Side-chain changes in a minibinder for ribosomal RNA large subunit methyltransferase E

The target was ribosomal RNA large subunit methyltransferase E from Spirochaetota, a member of an enzyme family that methylates ribosomal RNA.

Target sequence: MANYEKLDFWSLKAQKEGYPARSVYKLKEMDEKFSLLKRGMKVLDLGAAPGSWSLYVLRKMAAWGEAANSNRPASTLVSIDLSPLSRVYDQGLFDSSNFFFIQGDMTSPENTESIFSRGGYNLLLSDAAPATTGNRSVDTLRSLGLAEMALHYAENALAQGGNMAVKVFQGGDTSSLLKKIRSLFESGKSFKPQACRPGSFETYYVGLGKKT

The binder was a 94-residue miniprotein.

Starting sequence: MTKPSETFNPDSVTDEEIEKSFSFPMRIALRHLGDFAVKYGGEEEDKLLVKANKHISIAEKNIGNAKIMRREFRKAIKIMDEALERASELKRAQ

Computed backbone of the complex, before any changes:
Amino acid sequence: MANYEKLDFWSLKAQKEGYPARSVYKLKEMDEKFSLLKRGMKVLDLGAAPGSWSLYVLRKMAAWGEAANSNRPASTLVSIDLSPLSRVYDQGLFDSSNFFFIQGDMTSPENTESIFSRGGYNLLLSDAAPATTGNRSVDTLRSLGLAEMALHYAENALAQGGNMAVKVFQGGDTSSLLKKIRSLFESGKSFKPQACRPGSFETYYVGLGKKT
Amino acid sequence: MTKPSETFNPDSVTDEEIEKSFSFPMRIALRHLGDFAVKYGGEEEDKLLVKANKHISIAEKNIGNAKIMRREFRKAIKIMDEALERASELKRAQ
């Protein structure tokens, strides 16, 4: 809504730094805290549109200068969303040879197969969320379904040692998801970035060190 | 949208399947139904969705007891069918 655009420090910062949405600062904070992005990673970004997280990842990969270092595995990004990416700020990075975007439903068998075929990911990111309705219980169960799908991708496509960060809407049933993450990863944490809106019930579950 | 009872039958799968493989596709179906009901339904459909979610959660907390899990999934499926039918009627009335 208009009040968020007018008064929001993070949205103004995103505009100044050339990101389509303030959500980028949630990823930046997690990356700084947990050292999520490293050279040579295959990265999967679920619920990527309008593309702030994808753009952050690609900018970091470009800053590493990997095209000049042929002795390392190339860093690559796969992103998926029902909606197209915003081209307002991408500066051609969404046309990079190390980037693949699927416009489609991440729960469909065709898209799941495509993403699995590119598997061995080192980092799985999901900012996927339903549009909120004001009914917190309904929003939470819809968000849980998206988070469960992200965990399904982690189980089947994330390599041993890989990391995961997934958005959840806090509710009574999300604690079982964190237990599943702790069983799959060496460590599982709940983390609320400072860039979250005041009063929002979103948080992130972070899985570090995929066991198998 | 396909009725959950046409997709899911807890009594047609093994104990291993009910314990290990049933919950995930049920939760994906519940999310899709939730998106549909948010668009076309109202407060009564929302209450049904929340109730179905509680039954799925009870099943997930009872791994090791296939009888309880089947019972709870049956209840969730029946409620999801009702929510779908009600939201579909409201959609046709638009």
């Amino acid at each position: 809504m208009a009040n968020y655009e007018k008064l929001d420090f993070w949205s103004l910062k995103a505009q100044k730094e050339g990101y389509p949405a303030r959500s980028v600062y949630k990823l930046k904070e997690m990356d700084e805290k947990f050292s999520l992005l490293k050279r040579g990673m295959k990265v999967l970004d679920l619920g990527a549109a309008p593309g702030s997280w994808s753009l952050y990842v690609l900018r970091k990969m470009a800053a590493w200068g990997e095209a000049a270092n042929s002795n390392r595995p190339a860093s690559t990004l796969v992103s998926i969303d029902l909606s197209p990416l915003s081209r307002v700020y991408d500066q051609g990075l969404f046309d990079s040879s190390n980037f693949f975007f699927i416009q489609g439903d991440m729960t469909s068998p065709e898209n799941t197969e495509s993403i699995f075929s590119r598997g061995g990911y080192n980092l799985l990111l999901s900012d996927a969320a339903p549009a909120t309705t004001g009914n917190r219980s309904v929003d939470t169960l819809r968000s849980l379904g998206l988070a469960e799908m992200a965990l399904h991708y982690a189980e089947n496509a994330l390599a041993q040692g890989g990391n995961m960060a997934v958005k959840v809407f806090q509710g009574g049933d999300t604690s079982s998801l964190l237990k599943k993450i702790r069983s799959l990863f060496e460590s599982g944490k709940s983390f609320k970035p400072q860039a979250c809106r005041p009063g929002s019930f979103e948080t992130y579950y972070v899985g570090l060190g995929k066991k198998t | 949208m396909t009725k959950p009872s046409e997709t899911f039958n807890p009594d047609s799968v093994t104990d291993e399947e009910i314990e290990k493989s049933f919950s995930f596709p049920m939760r994906i179906a519940l999310r899709h139904l939730g998106d549909f009901a948010v668009k076309y339904g109202g407060e009564e459909e929302d209450k049904l969705l929340v109730k179905a979610n509680k039954h799925i959660s009870i099943a997930e907390k009872n791994i090791g007891n296939a009888k309880i899990m089947r019972r709870e999934f049956r209840k969730a499926i029946k409620i999801m069918d009702e929510a779908l039918e009600r939201a579909s009627e409201l959609k046709r009335a638009q």

The site centred on a helical stretch of the target from S137 to H152, with D173, S176 and K180 alongside and loop residues such as T107, T133 and N135 around it. The binder faced it with its first and second helices. All structures and outcomes here were predicted by computation, and none was measured. Each candidate was built on the best design so far, the incumbent, and compared with it. Changes always refer to binder residues.

Candidate 1. The variant with H32→K and N53→S was predicted to bind more tightly than the starting design. On the first helix, H32 had hydrogen-bonded to target T107, which lysine only grazed. On the second, serine kept asparagine's contact with target L141 and its hydrogen bond to D173. Binder E60 also gained a hydrogen bond to target S176. Neither change could be credited alone, and both were carried forward in the new incumbent.

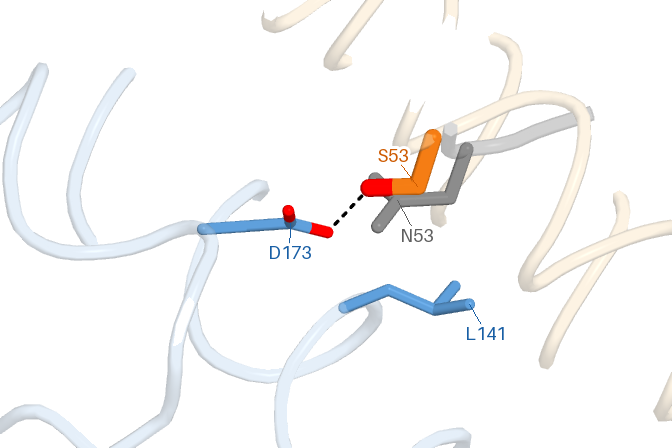
N53→S beside target L141 and D173, with the old side chain gray, the new one orange and target residues blue. Throughout, dashed lines are the polar contacts of just the one model drawn; the description keeps to bonds found in a majority of the models.

Candidate 2. In the prediction, D35→W strongly disfavored complex formation. Aspartate on the first helix had formed a salt bridge with target R142, whereas the variant could not be placed reliably on the target. Lost charge pairing, added bulk or both may have been responsible.

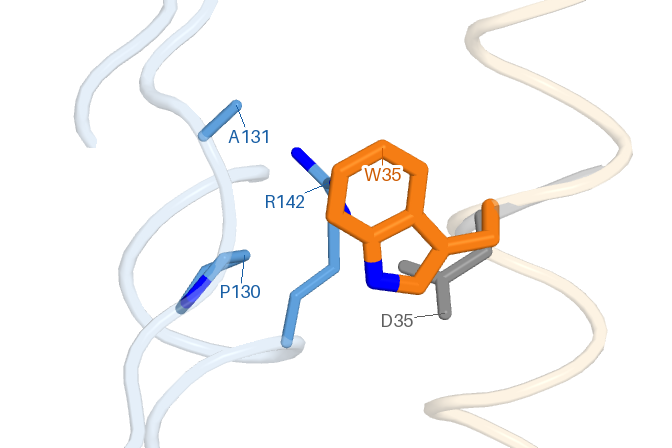
D35→W laid onto the earlier design's pose, near target P130, A131 and R142.

Candidate 3. With F24→R and E60→Y, predicted affinity declined steeply from the incumbent's. F24, on the first helix, had rested against target E148, M149 and H152. E60, on the second, had hydrogen-bonded to S176 and paired with K180, despite lying near the like-charged E148. No dependable binding mode emerged, and the loss could have come from either the aromatic packing or the acidic group.

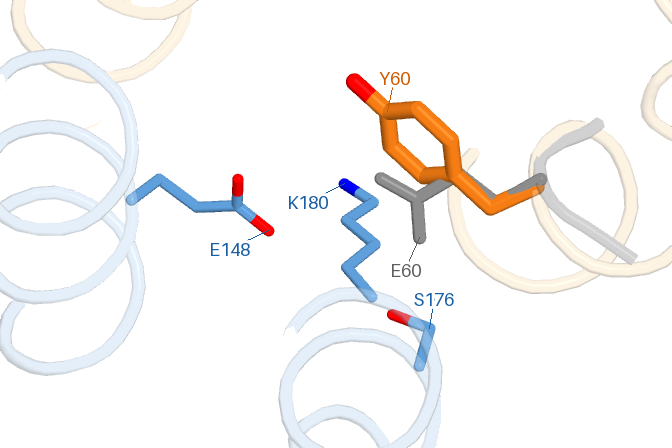
E60→Y laid onto the earlier design's pose, near target E148, S176 and K180.

Candidate 4. The modelled effect of R27→I was a sharp reduction in target engagement. Arginine on the first helix had lain against target L144 and E148, and the variant's placement was uncertain. Arginine offers a long aliphatic stem and a positive tip, which plausibly suited a leucine beside a glutamate better than short, uncharged isoleucine did.

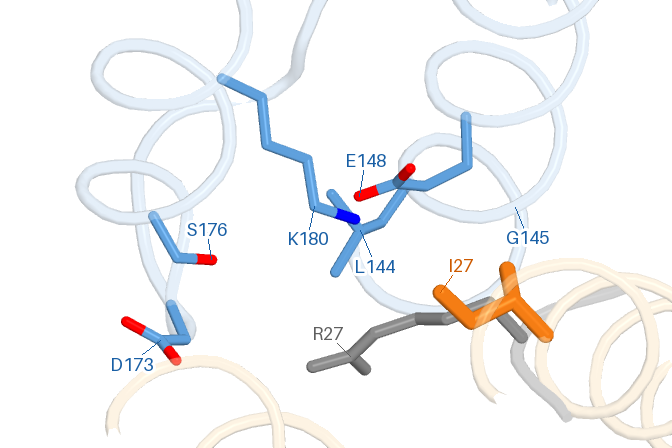
R27→I with target L144, G145, E148, D173, S176 and K180.

Candidate 5. The S53→Y variant was expected to bind far less tightly than the incumbent. Serine had touched target L141 while hydrogen-bonding to D173, but tyrosine yielded no trustworthy complex. Since tyrosine also carries a hydroxyl, the likely problem was a ring too large for the space.

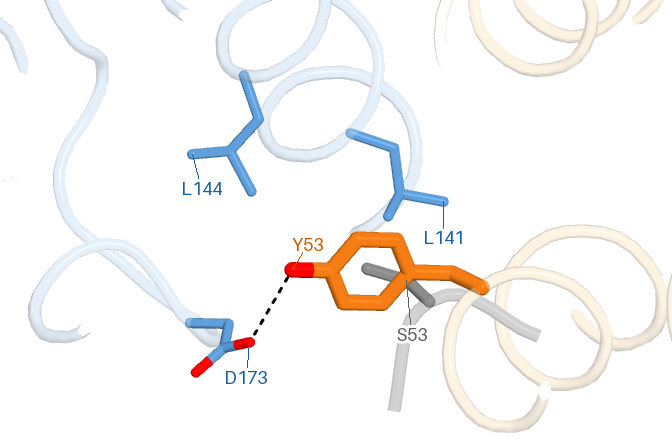
S53→Y with target L141, L144 and D173.

Candidate 6. Together, R27→K and S53→K were computed to disfavor complex formation heavily. No reliable arrangement replaced the contacts of R27 with target L144 and E148, or of S53 with L141 and D173. Lysine preserved the charge at 27 but not the guanidinium group, and was much longer than serine at 53. Either could have mattered.

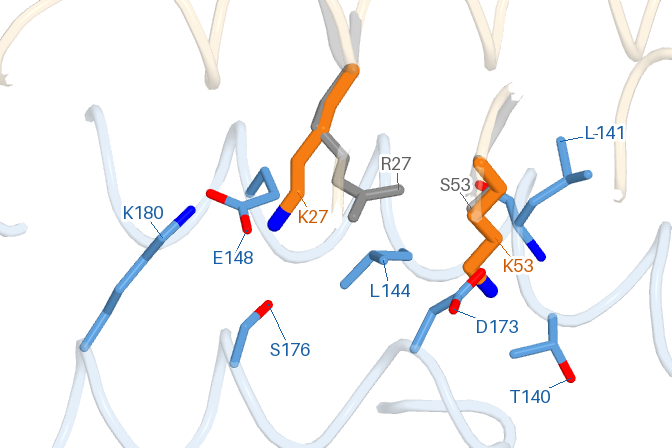
R27→K and S53→K laid onto the earlier design's pose, with target T140, L141, L144, E148, D173, S176 and K180.

Candidate 7. For F24→M with E60→D, predicted affinity fell below the incumbent's. Methionine kept target E148 and H152 but lost M149. The shorter aspartate moved away from the like charge of E148, yet lost the K180 salt bridge and only brushed S176. Binder I28 picked up a contact with target T107. Reduced reach at either changed position may explain the decline.

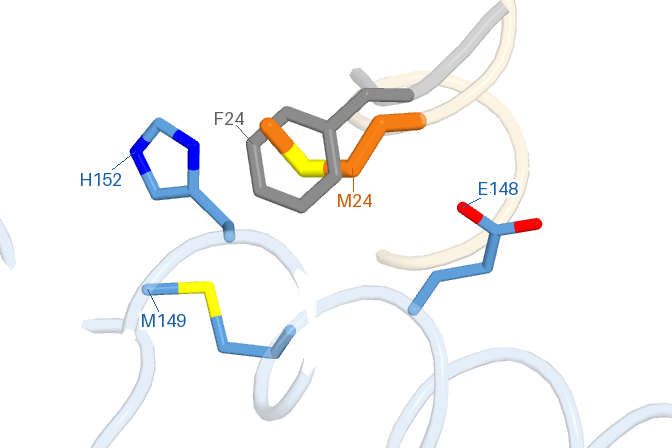
F24→M with target E148, M149 and H152.

Candidate 8. Under R27→E, modelled target engagement dropped greatly. Arginine's contacts with target L144 and E148 gave way to a complex too uncertain to interpret. The change reversed the charge beside an acidic target residue, so repulsion was a reasonable inference.

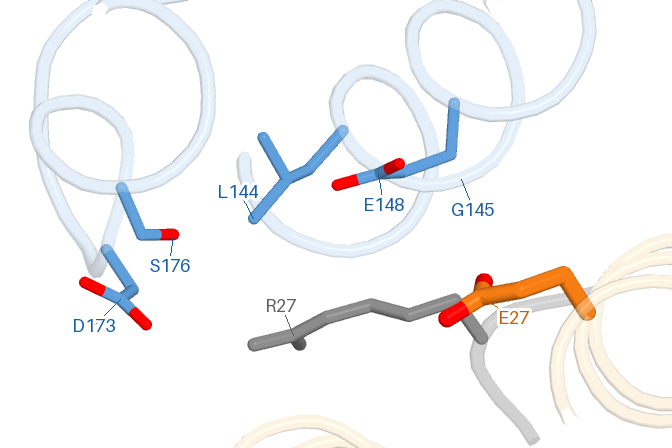
R27→E with target L144, G145, E148, D173 and S176.

Candidate 9. The D35→S variant was predicted to bind much more weakly than the incumbent. Serine could not reproduce the salt bridge to target R142, and no convincing placement was found. Because a small neutral residue fared as badly as bulky tryptophan, the missing negative charge was the simplest shared explanation.

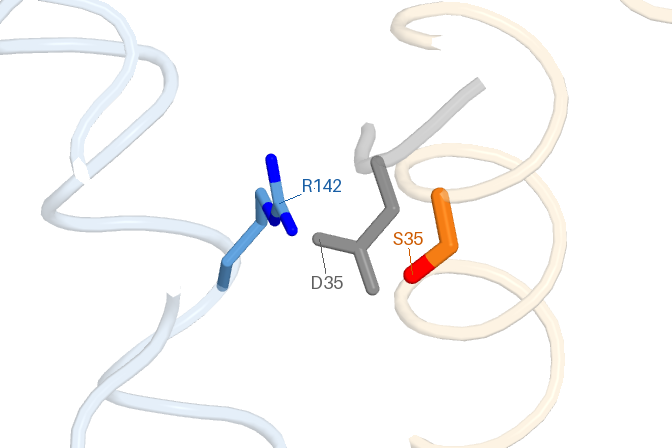
D35→S with target R142.

Candidate 10. I28→V likely disfavored complex formation, according to the prediction. Isoleucine on the first helix had nestled against target M149, whereas valine lost that contact and only skimmed G145. Valine is similarly branched and nonpolar but one carbon shorter, which suggested that reach mattered here.

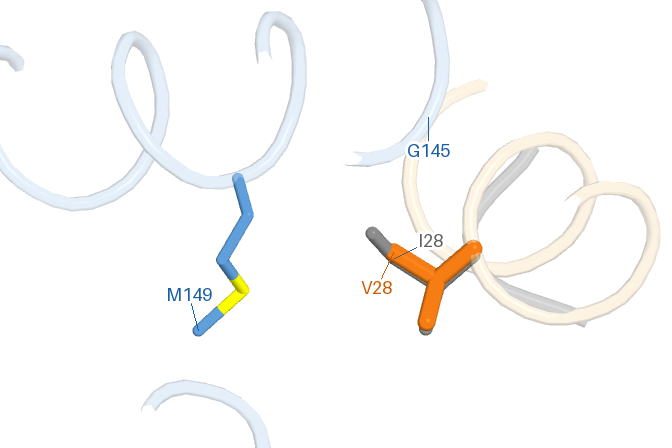
I28→V with target G145 and M149.

Candidate 11. With R31→M, predicted affinity improved on the incumbent's. Methionine on the first helix lay against target R142, G145 and L146, just as arginine had. It probably suited this largely nonpolar patch by keeping a long, flexible chain while removing a positive charge near R142. Binder K32 also gained a salt bridge to target D105 and a hydrogen bond to T107. The change was carried forward, and this candidate became the incumbent.

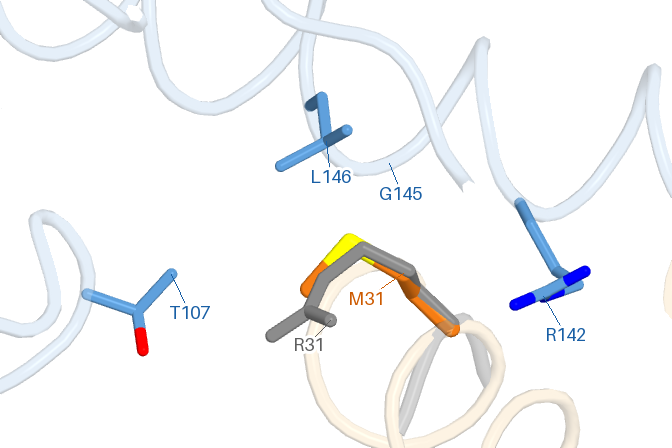
R31→M with target T107, R142, G145 and L146.

Candidate 12. After K61→Q, modelled target engagement was comparable to the incumbent's. Lysine on the second helix had made only glancing contact with target S176, and glutamine made no lasting contact. The position seemed peripheral, and the change was not kept.

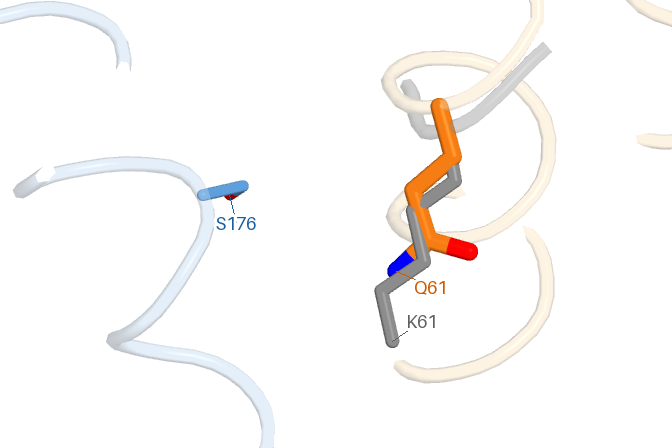
K61→Q with target S176.

Candidate 13. The variant with V38→Y and E60→H was expected to bind far less tightly than the incumbent. Valine on the first helix had sat against target T133 and R142, but tyrosine kept only T133. Histidine lost the K180 salt bridge and found no stable partner. Binder R27 also lost its contact with target E148, and binder S53 its hydrogen bond to D173. These distant losses suggested a shifted interface, for which neither change could be singled out.

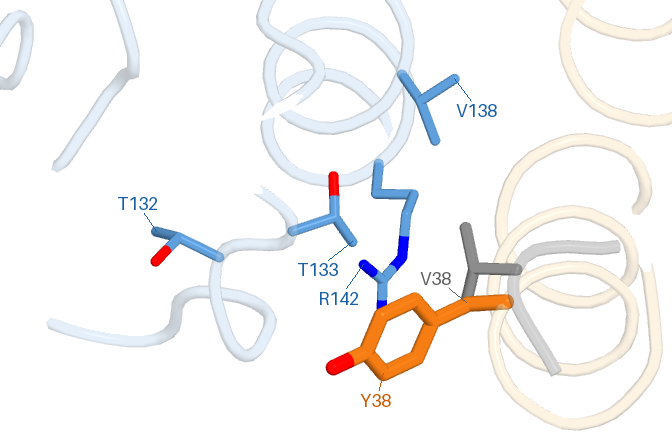
V38→Y with target T132, T133, V138 and R142.

Candidate 14. Combining D46→L with S53→L strongly disfavored the predicted complex. Both positions lay on the second helix. L46 stayed against target V138 without aspartate's hydrogen bond to N135, and L53 stayed against L141 without serine's hydrogen bond to D173. Nonpolar contact apparently did not make up for the polar bonds, though the share of each change was unresolved.

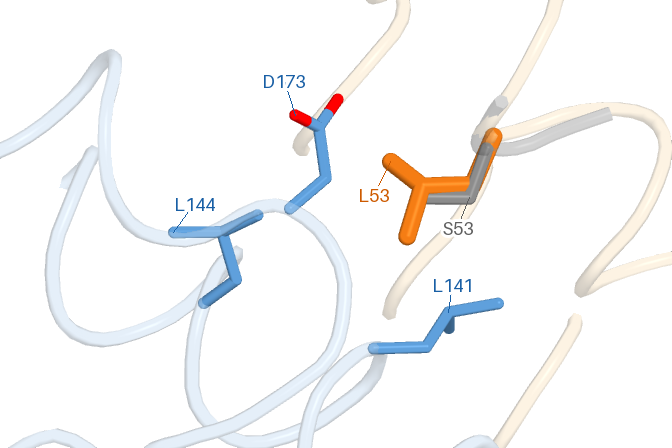
S53→L with target L141, L144 and D173.

Candidate 15. For I28→R, predicted affinity showed a large decline from the incumbent's. Arginine gave up the contact with target M149 and formed no persistent replacement. Together with the valine result, this suggested that the position needed a nonpolar side chain long enough to meet M149, and that length alone was insufficient.

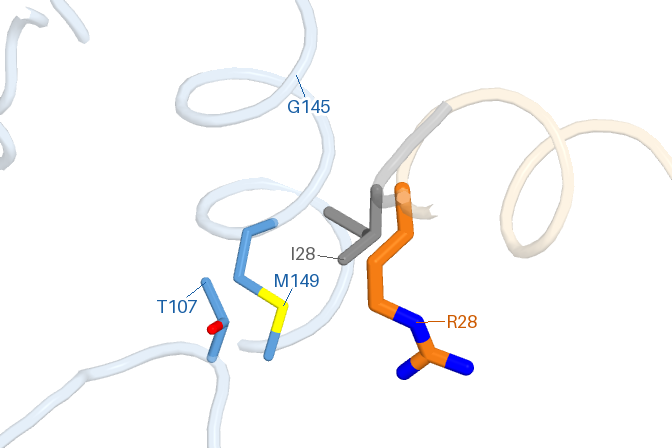
I28→R with target T107, G145 and M149.

Candidate 16. The computed effect of R27→E with V38→S was greatly reduced target engagement. Glutamate sat near the like charge of target E148 in place of arginine's packing, and serine scarcely reached T133 and R142. Binder S53 lost both L141 and D173, while binder S57 gained packing against D173 and binder K61 a salt bridge to it. R27→E had already fared very poorly alone on an earlier incumbent, so the cost of V38→S remained unknown.

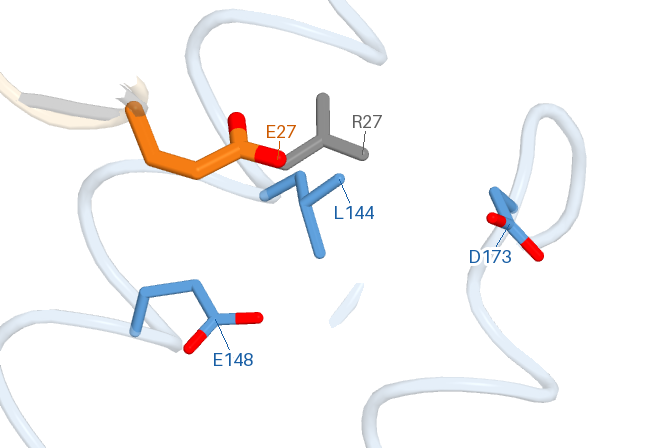
R27→E with target L144, E148 and D173.

The best design overall was candidate 11, carrying R31→M, H32→K and N53→S. It was predicted to bind far better than the starting design, and its interface was modelled with confidence.

Final sequence: MTKPSETFNPDSVTDEEIEKSFSFPMRIALMKLGDFAVKYGGEEEDKLLVKASKHISIAEKNIGNAKIMRREFRKAIKIMDEALERASELKRAQ

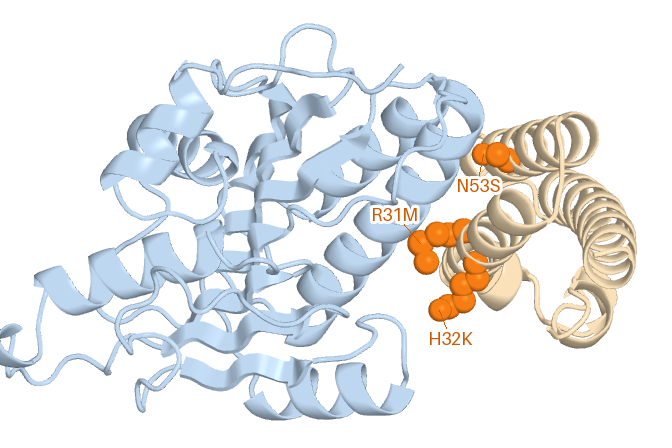
The whole final complex, with the target pale blue, the binder pale orange and side chains that differ from the start as orange spheres.

On the binder's first helix, the predictions favored nonpolar packing flanked by complementary charges. The clearest evidence supported isoleucine at 28 against target M149, methionine at 31 over G145 and L146, arginine at 27 beside L144 and E148, and aspartate at 35 paired with R142. F24 against M149 and H152, K32 reaching D105 and T107, and V38 against T133 and R142 also belonged to the favored design, but were changed only in combinations.

On the second helix, the predictions favored a small polar residue at 53, able to touch target L141 and hydrogen-bond to D173. D46 bonded to N135 and E60 paired with K180, though neither was tested alone, while position 61 tolerated glutamine. Binder L30, V50 and S57 contacted target L141, S137 and D173 respectively and were never varied.

The predictions argued against an acidic or short nonpolar residue at 27, a shorter or charged residue at 28, removal of the negative charge at 35, and bulk at 53.